Biochemist: The target is a DUF6970 domain-containing protein from Bacteroidota. Its sequence, possibly just one domain, is: MKYILLMSAGLMIFAACNKSGKITGGSACIKGKVTDFRSGTEICSSGATVKQYTFQSQNVYVFDQGTCGADFARPVLHENCDTLGFLGGIAGNGAINGQHFYDNATYVSTIWSN

Our starting design is a 72-residue helical minibinder: QPLSIEELKEEVDNLYIIVYKAKQKKDKGKIIKVAKKIKKLKKKMAEEYGNDKEYQLIVKKIEKLIKLIFKQ

Folding the sequences together gives this model.
Amino acid sequence: MKYILLMSAGLMIFAACNKSGKITGGSACIKGKVTDFRSGTEICSSGATVKQYTFQSQNVYVFDQGTCGADFARPVLHENCDTLGFLGGIAGNGAINGQHFYDNATYVSTIWSN
Amino acid sequence: QPLSIEELKEEVDNLYIIVYKAKQKKDKGKIIKVAKKIKKLKKKMAEEYGNDKEYQLIVKKIEKLIKLIFKQ
Repeated sequence: MKYILLMSAGLMIFAACNKSGKITGGSACIKGKVTDFRSGTEICSSGATVKQYTFQSQNVYVFDQGTCGADFARPVLHENCDTLGFLGGIAGNGAINGQHFYDNATYVSTIWSN
Repeated sequence: QPLSIEELKEEVDNLYIIVYKAKQKKDKGKIIKVAKKIKKLKKKMAEEYGNDKEYQLIVKKIEKLIKLIFKQ
């Protein structure tokens, strides 16, 4: 008796990952930035996030592509959508405006994830 | 002056930042200029570092950045 192994070939459909998670916070312009980010080509199919923090008495948003093989720098945006700086990268930057970010920021929420 | 491995890491991170900002402004001309700069950087660093293991790790990051540029 011979085993017949039915190996279904995976069909890669790239558009399916654009429908995960609701955007639960941020200003109108931040929601627009999240919409653009979640449809971008550089983010992981899962494990990408946008997290809100309080930093220097302001709402800021860290756009994290996830850990699927690239250590791209993570943009940090102010509530008004100005780019304040970038965290991580290959060189491992931890500072925004001369202060170490995670020592001086308070996590508020994850406003989007996939 | 040749870049150290640490300076190369910072340069690749800076090139990503330029691409990110150019995408925000929809500045396709600048994205093309960065692509040409990355190509020249890869050639120069291959001549300087060849098969250095830490350089090869950075080359993988550069190749992912090129993919980002071309998918715009």

What is the site like?

Structural biologist: It is mostly target loops, bearing Glu42, Asp71, Phe72 and Ile90, with Pro75 and Phe86 on strands and Lys33 on a helix. The binder meets it with helices 1 and 3. Every structure and outcome here is a computational prediction, not an assay result.

Biochemist: Each round changes the parent, the best binder so far. Binder Lys71, in helix 3, rests against target Thr41. Does Lys71 to Arg strengthen or weaken the complex?

Structural biologist: Neither, as predicted. Arginine keeps the charge but only grazes Thr41. The parent stays.

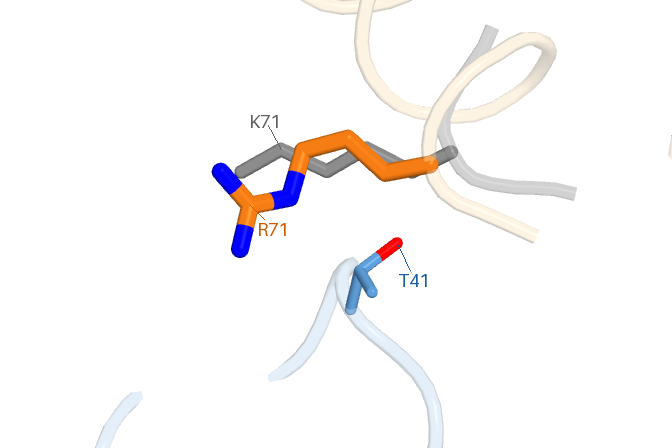
Lys71 to Arg beside target Thr41, with the old side chain gray, the new one orange and the target blue. Each close-up shows one of several predicted models, with close polar atoms joined by dashes; the text counts only contacts that most of the models share.

Biochemist: What is the impact of Ile18 to Gln, Gln24 to Glu and Lys64 to Ala? Ile18 has no steady partner, Gln24 hydrogen-bonds to target Lys33, and Lys64 touches target Gly69 and Ala70.

Structural biologist: Negligible in the prediction, so none is kept. Glu24 forms a salt bridge with Lys33 and Ala64 meets target Phe72, but binder Lys61 loses its bridge to target Asp71. These may cancel.

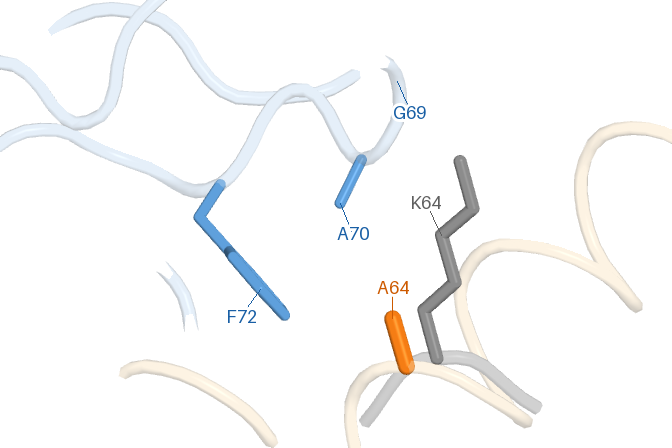
Lys64 to Ala with target Gly69, Ala70 and Phe72.

Biochemist: Is binding reinforced by Glu10 to Lys, Lys42 to Ala and Leu65 to Ile? Glu10 grazes target Ala91, Lys42 sits off the interface in helix 2, and Leu65 contacts target Phe72.

Structural biologist: No, it is predicted to stay level, and the parent stands. Isoleucine, similarly hydrophobic, preserves the Phe72 contact.

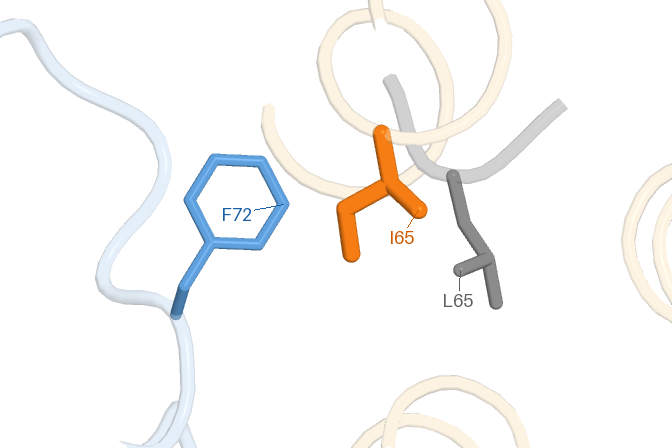
Leu65 to Ile beside target Phe72.

Biochemist: Do Leu8 to Val, Leu57 to Arg and Lys61 to Leu strengthen or weaken it? Only Lys61, in helix 3, engages the target, bridging to Asp71 and touching Ile90.

Structural biologist: They are predicted to strengthen it, and become the parent. Arg57 takes over the salt bridge, while Leu61 nestles against target Ala70, Asp71, Phe72 and Ile90. Giving charge pairing and hydrophobic packing to separate residues plausibly helps, though no change is isolated.

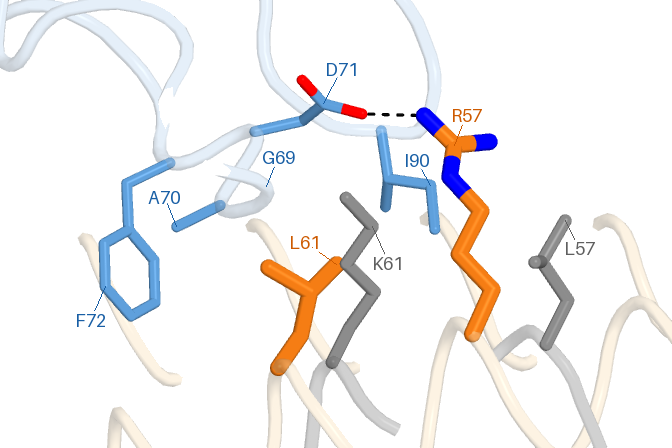
Lys61 to Leu and Leu57 to Arg near target Asp71, Phe72 and Ile90.

Biochemist: How about Tyr16 to Ile, Ile17 to Val and Leu61 to Phe? In helix 1, Tyr16 hydrogen-bonds to target Gln65 and lies against Phe72 and Ala73, while Ile17 touches target Phe86. Leu61 sits as just described.

Structural biologist: The predicted impact is strongly negative, so they are dropped. No reliable binding arrangement emerges, leaving no contacts to explain it.

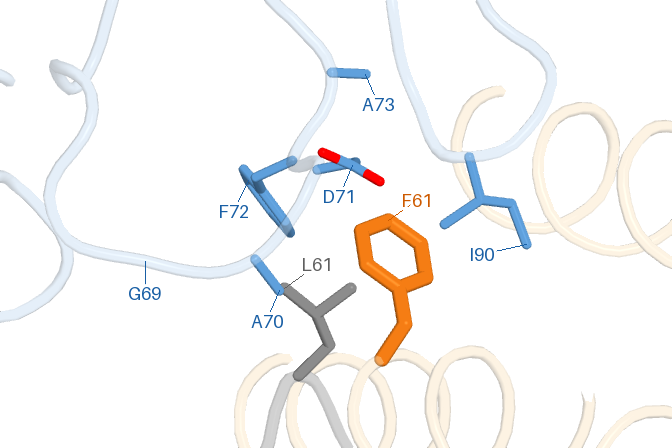
Leu61 to Phe near target Asp71, Phe72 and Ile90.

Biochemist: Would Tyr16 to Thr, Lys64 to Met and Lys71 to Tyr reinforce it? Tyr16 has those same partners, Lys64 now bonds to the target's Cys68 backbone and touches Ala70 and Phe72, and Lys71 meets target Thr41.

Structural biologist: No, predicted binding is undermined, and the parent stays. Thr16 retains only Phe72, probably being too short for Gln65, and Met64 cannot make the backbone hydrogen bond. Tyr71 still touches Thr41.

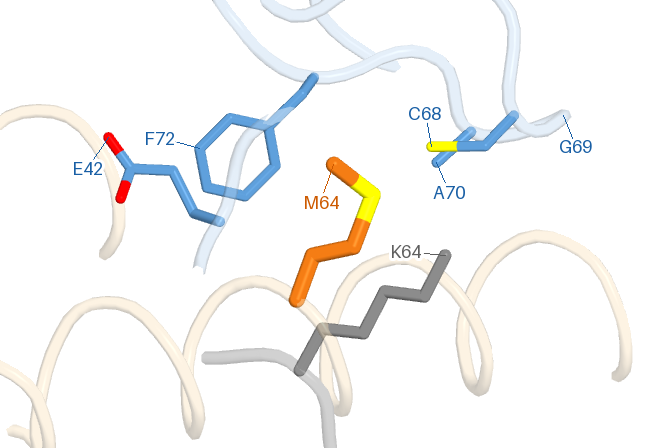
Lys64 to Met near target Cys68, Ala70 and Phe72.

Biochemist: Does Lys64 to Ala alone, giving up that Cys68 bond, strengthen or weaken the complex?

Structural biologist: It is predicted to strengthen it, and is kept. Ala64 touches only target Phe72. A small, helix-favoring residue may fit better than flexible lysine, although this change brought no net gain with other companions on the earlier parent.

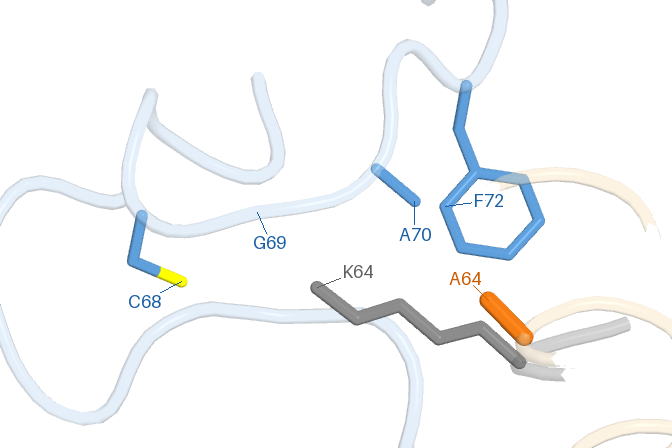
Lys64 to Ala near target Cys68, Ala70 and Phe72.

Biochemist: What is the effect of Lys21 to Leu, Val59 to Tyr and Lys67 to Gln? Lys21, in helix 1, contacts target Phe86, Val59 has no steady partner, and Lys67 brushes target Thr41.

Structural biologist: Positive, by prediction, and all carry forward. Leu21 covers target Thr83 as well as Phe86, while Tyr59 and Gln67 make no lasting contact. Leucine against an aromatic ring is the likeliest contributor.

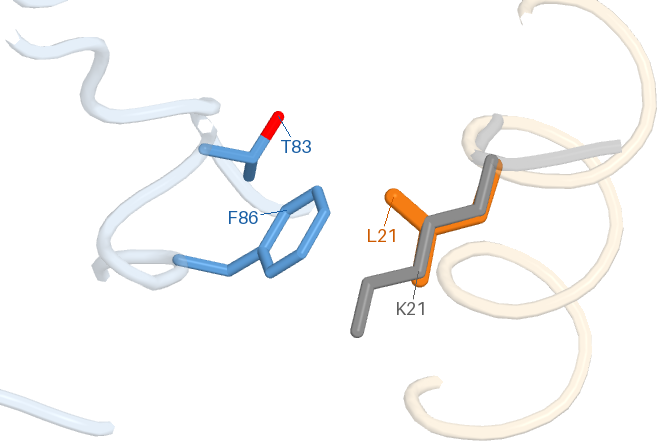
Lys21 to Leu with target Thr83 and Phe86.

Biochemist: Is binding reinforced by Arg57 to Ala, Leu61 to Gln and Leu65 to Tyr? Between them, these residues hold target Asp71, Phe72 and Ile90.

Structural biologist: No, it is predicted to suffer badly, so the parent remains. Ala57 loses the salt bridge, and Gln61 trades its packing for a hydrogen bond to the Asp71 backbone, probably a poor exchange. Tyr65 still meets Phe72.

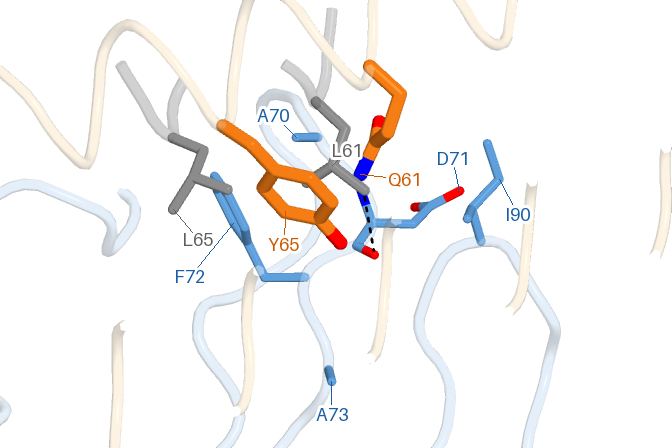
Leu61 to Gln and Leu65 to Tyr near target Asp71, Phe72 and Ile90.

Biochemist: Do Lys9 to Arg, Ile17 to Phe and Tyr20 to Pro strengthen or weaken it? Lys9 touches target Ile90 and Ala91, Ile17 target Phe86, and Tyr20 target Pro75 and Phe86.

Structural biologist: They sharply weaken predicted binding and are discarded. The binder finds no dependable placement. Proline is a natural suspect, since it removes the aromatic ring and can disrupt helix 1.

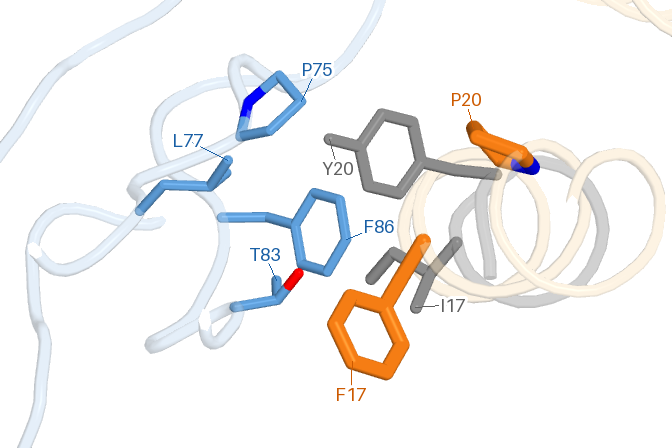
Tyr20 to Pro and Ile17 to Phe, overlaid on the parent's pose, near target Pro75 and Phe86.

Biochemist: How would you describe Glu10 to Lys, Gln24 to Glu, Glu54 to Arg and Leu68 to Val? Glu10 skims target Ala91, Gln24 bonds to target Lys33, Glu54 lacks a partner, and Leu68, in helix 3, touches target Glu42.

Structural biologist: As positive in the prediction, giving a new parent. Glu24 pairs with Lys33, Val68 adds target Phe72, and binder Tyr16 gains a hydrogen bond to Glu42. Lys10 and Glu24 each appeared in neutral rounds, so Val68 may matter, but credit is uncertain.

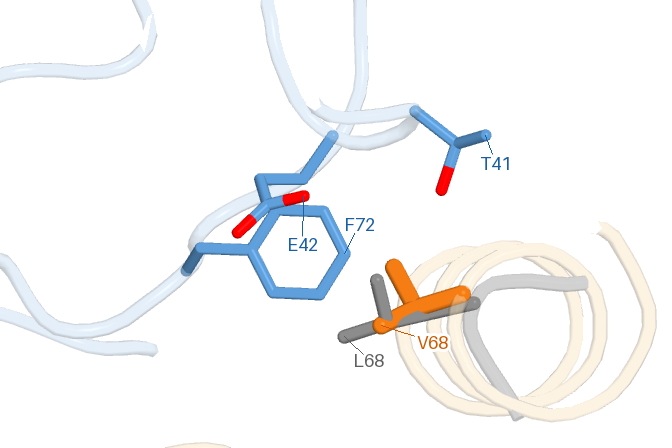
Leu68 to Val with target Thr41, Glu42 and Phe72.

Biochemist: Might Lys9 to Leu, Tyr16 to Met and Leu61 to Phe reinforce it? Lys9 and Leu61 both touch target Ile90, and Tyr16 bonds to target Glu42 and Gln65.

Structural biologist: No, predicted binding falls steeply, and the parent stays. All retain their packing partners, but methionine lacks the hydroxyl for those hydrogen bonds. Phe61 may also be too bulky.

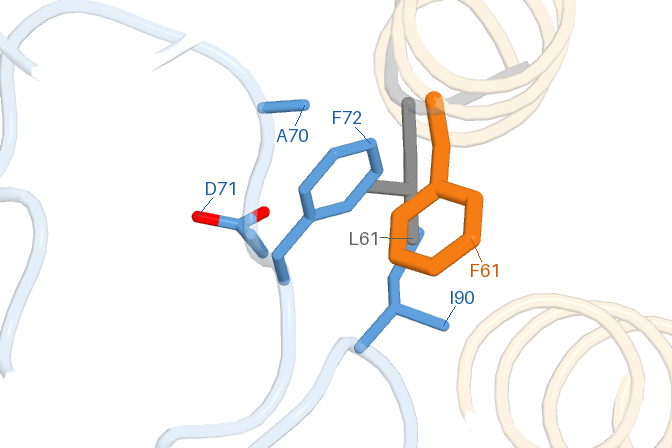
Leu61 to Phe near target Asp71, Phe72 and Ile90.

Biochemist: Do Ile18 to Gln, Leu65 to Val and Phe70 to Glu strengthen or weaken it? Leu65 now only grazes target Phe72, and the others have no steady partner.

Structural biologist: They strengthen it in the prediction and are kept. The new residues engage the target no more than the old. Binder Lys71 regains target Thr41, but contacts explain little here.

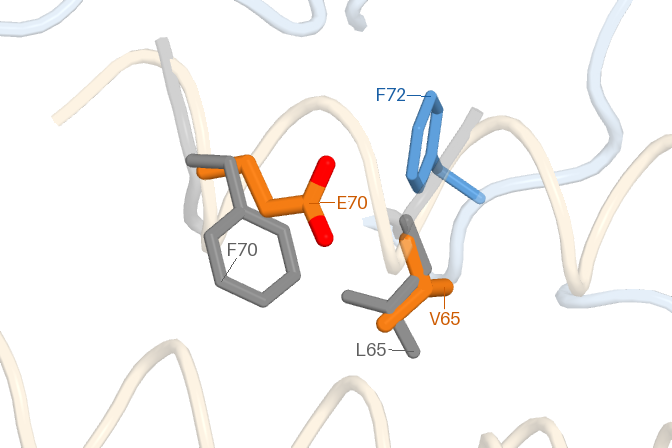
Leu65 to Val and Phe70 to Glu, with target Phe72.

Biochemist: What is the impact of Leu21 to Lys, Leu61 to Lys and Val68 to Ile? Leu21 covers target Thr83 and Phe86, Leu61 target Asp71, Phe72 and Ile90, and Val68 target Thr41, Glu42 and Phe72.

Structural biologist: Heavily negative, as modelled, so none survives. Lys21 loses Thr83 and Ile68 loses Thr41. Lys61 keeps its neighbors and bonds to the Asp71 backbone, but charge among hydrophobic groups is probably costly.

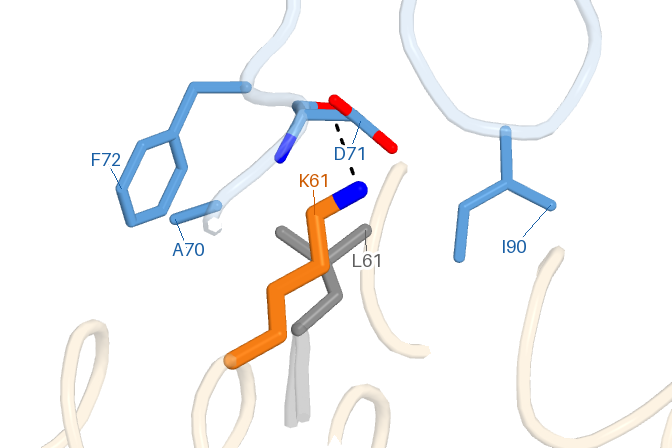
Leu61 to Lys near target Asp71, Phe72 and Ile90.

Biochemist: Is binding reinforced by Ile17 to Ser, Arg57 to Leu and Lys60 to Gln? Ile17 touches target Phe86, Arg57 pairs with target Asp71, and Lys60 leans on target Gly69.

Structural biologist: No, it is predicted to be severely undermined, and the parent holds. The binder docks differently, with Leu57 and Gln60 by target Pro75. Losing anchors on both helices may let it shift.

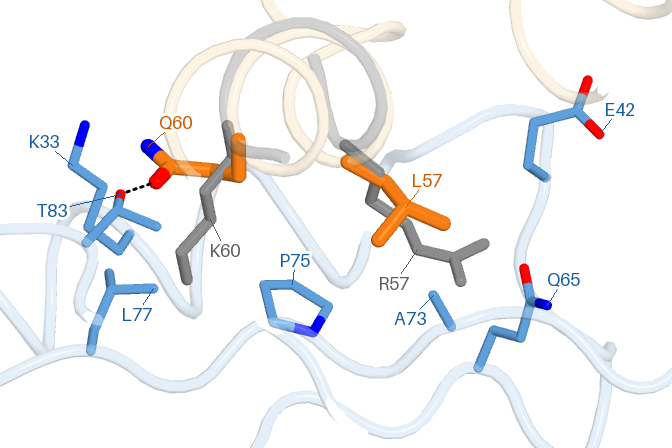
Arg57 to Leu and Lys60 to Gln near target Gln65, Pro75 and Leu77, with the parent overlaid on the variant's pose.

Biochemist: Do Lys9 to Ile, Ile17 to Asn and Leu61 to Phe strengthen or weaken it? Lys9 and Leu61 adjoin target Ile90, and Ile17 target Phe86.

Structural biologist: They greatly weaken predicted binding and are dropped. Those contacts persist, but binder Tyr16 loses its bond to target Glu42. Polar asparagine probably suits Phe86 poorly, and Phe61 again accompanies a large loss without being tested alone.

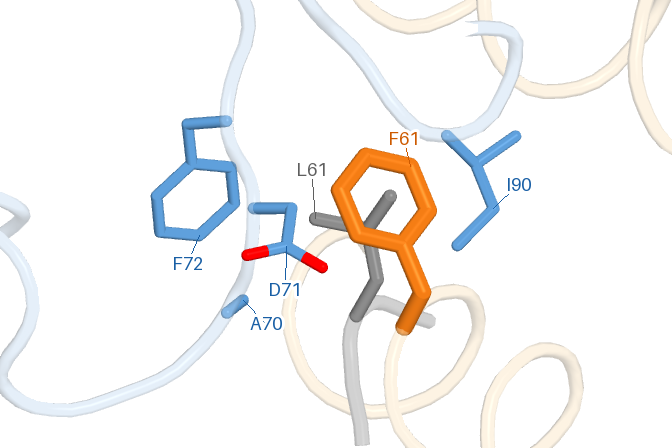
Leu61 to Phe near target Ala70, Asp71, Phe72 and Ile90.

Biochemist: How would you rate Glu24 to Asp, where the glutamate pairs with target Lys33?

Structural biologist: Its predicted effect is negligible, so Glu24 stays. The shorter acid still makes the salt bridge.

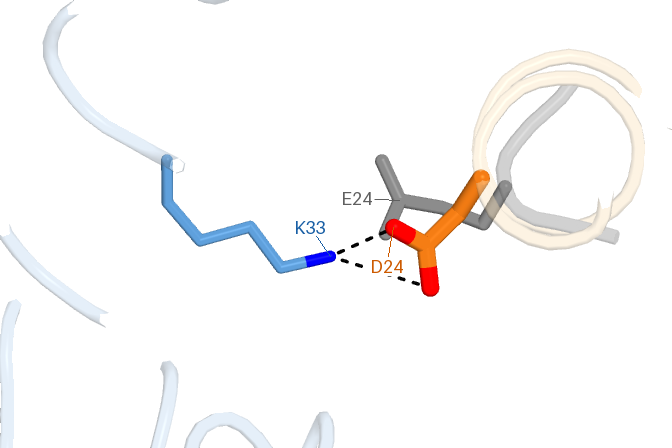
Glu24 to Asp beside target Lys33.

Biochemist: Which design is best overall?

Structural biologist: The parent from round 13, predicted to bind far better than the start, with a confidently modelled interface: QPLSIEEVKKEVDNLYIQVYLAKEKKDKGKIIKVAKKIKKLKKKMAEEYGNDKRYQRIYKLIEAVIQVIEKQ

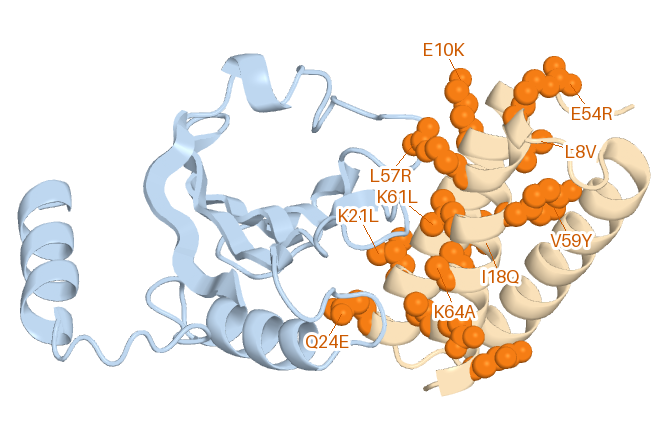
The final complex, with the target pale blue, the binder pale orange and side chains differing from the start as orange spheres.

Biochemist: What does this target want from a binder?

Structural biologist: The predictions favor hydrophobic cover for its nonpolar patches, edged with polar partners. On binder helix 3, that means Leu61 against target Phe72 and Ile90, compact Ala64 and Val68 beside Phe72, and Arg57 paired with target Asp71. On helix 1, Ile17, Tyr20 and Leu21 surround target Phe86, and Tyr16 packs against Phe72 while bonding to target Glu42 and Gln65. Binder Asp13, never varied, bonds to the target backbone at Ile90 and Ala91, and either acid at position 24 pairs with target Lys33.

They disfavor aromatic, polar or charged replacements for Leu61, removing Tyr16, Ile17 or Arg57, and proline within helix 1. Those changes all came in groups, so individual blame remains an inference.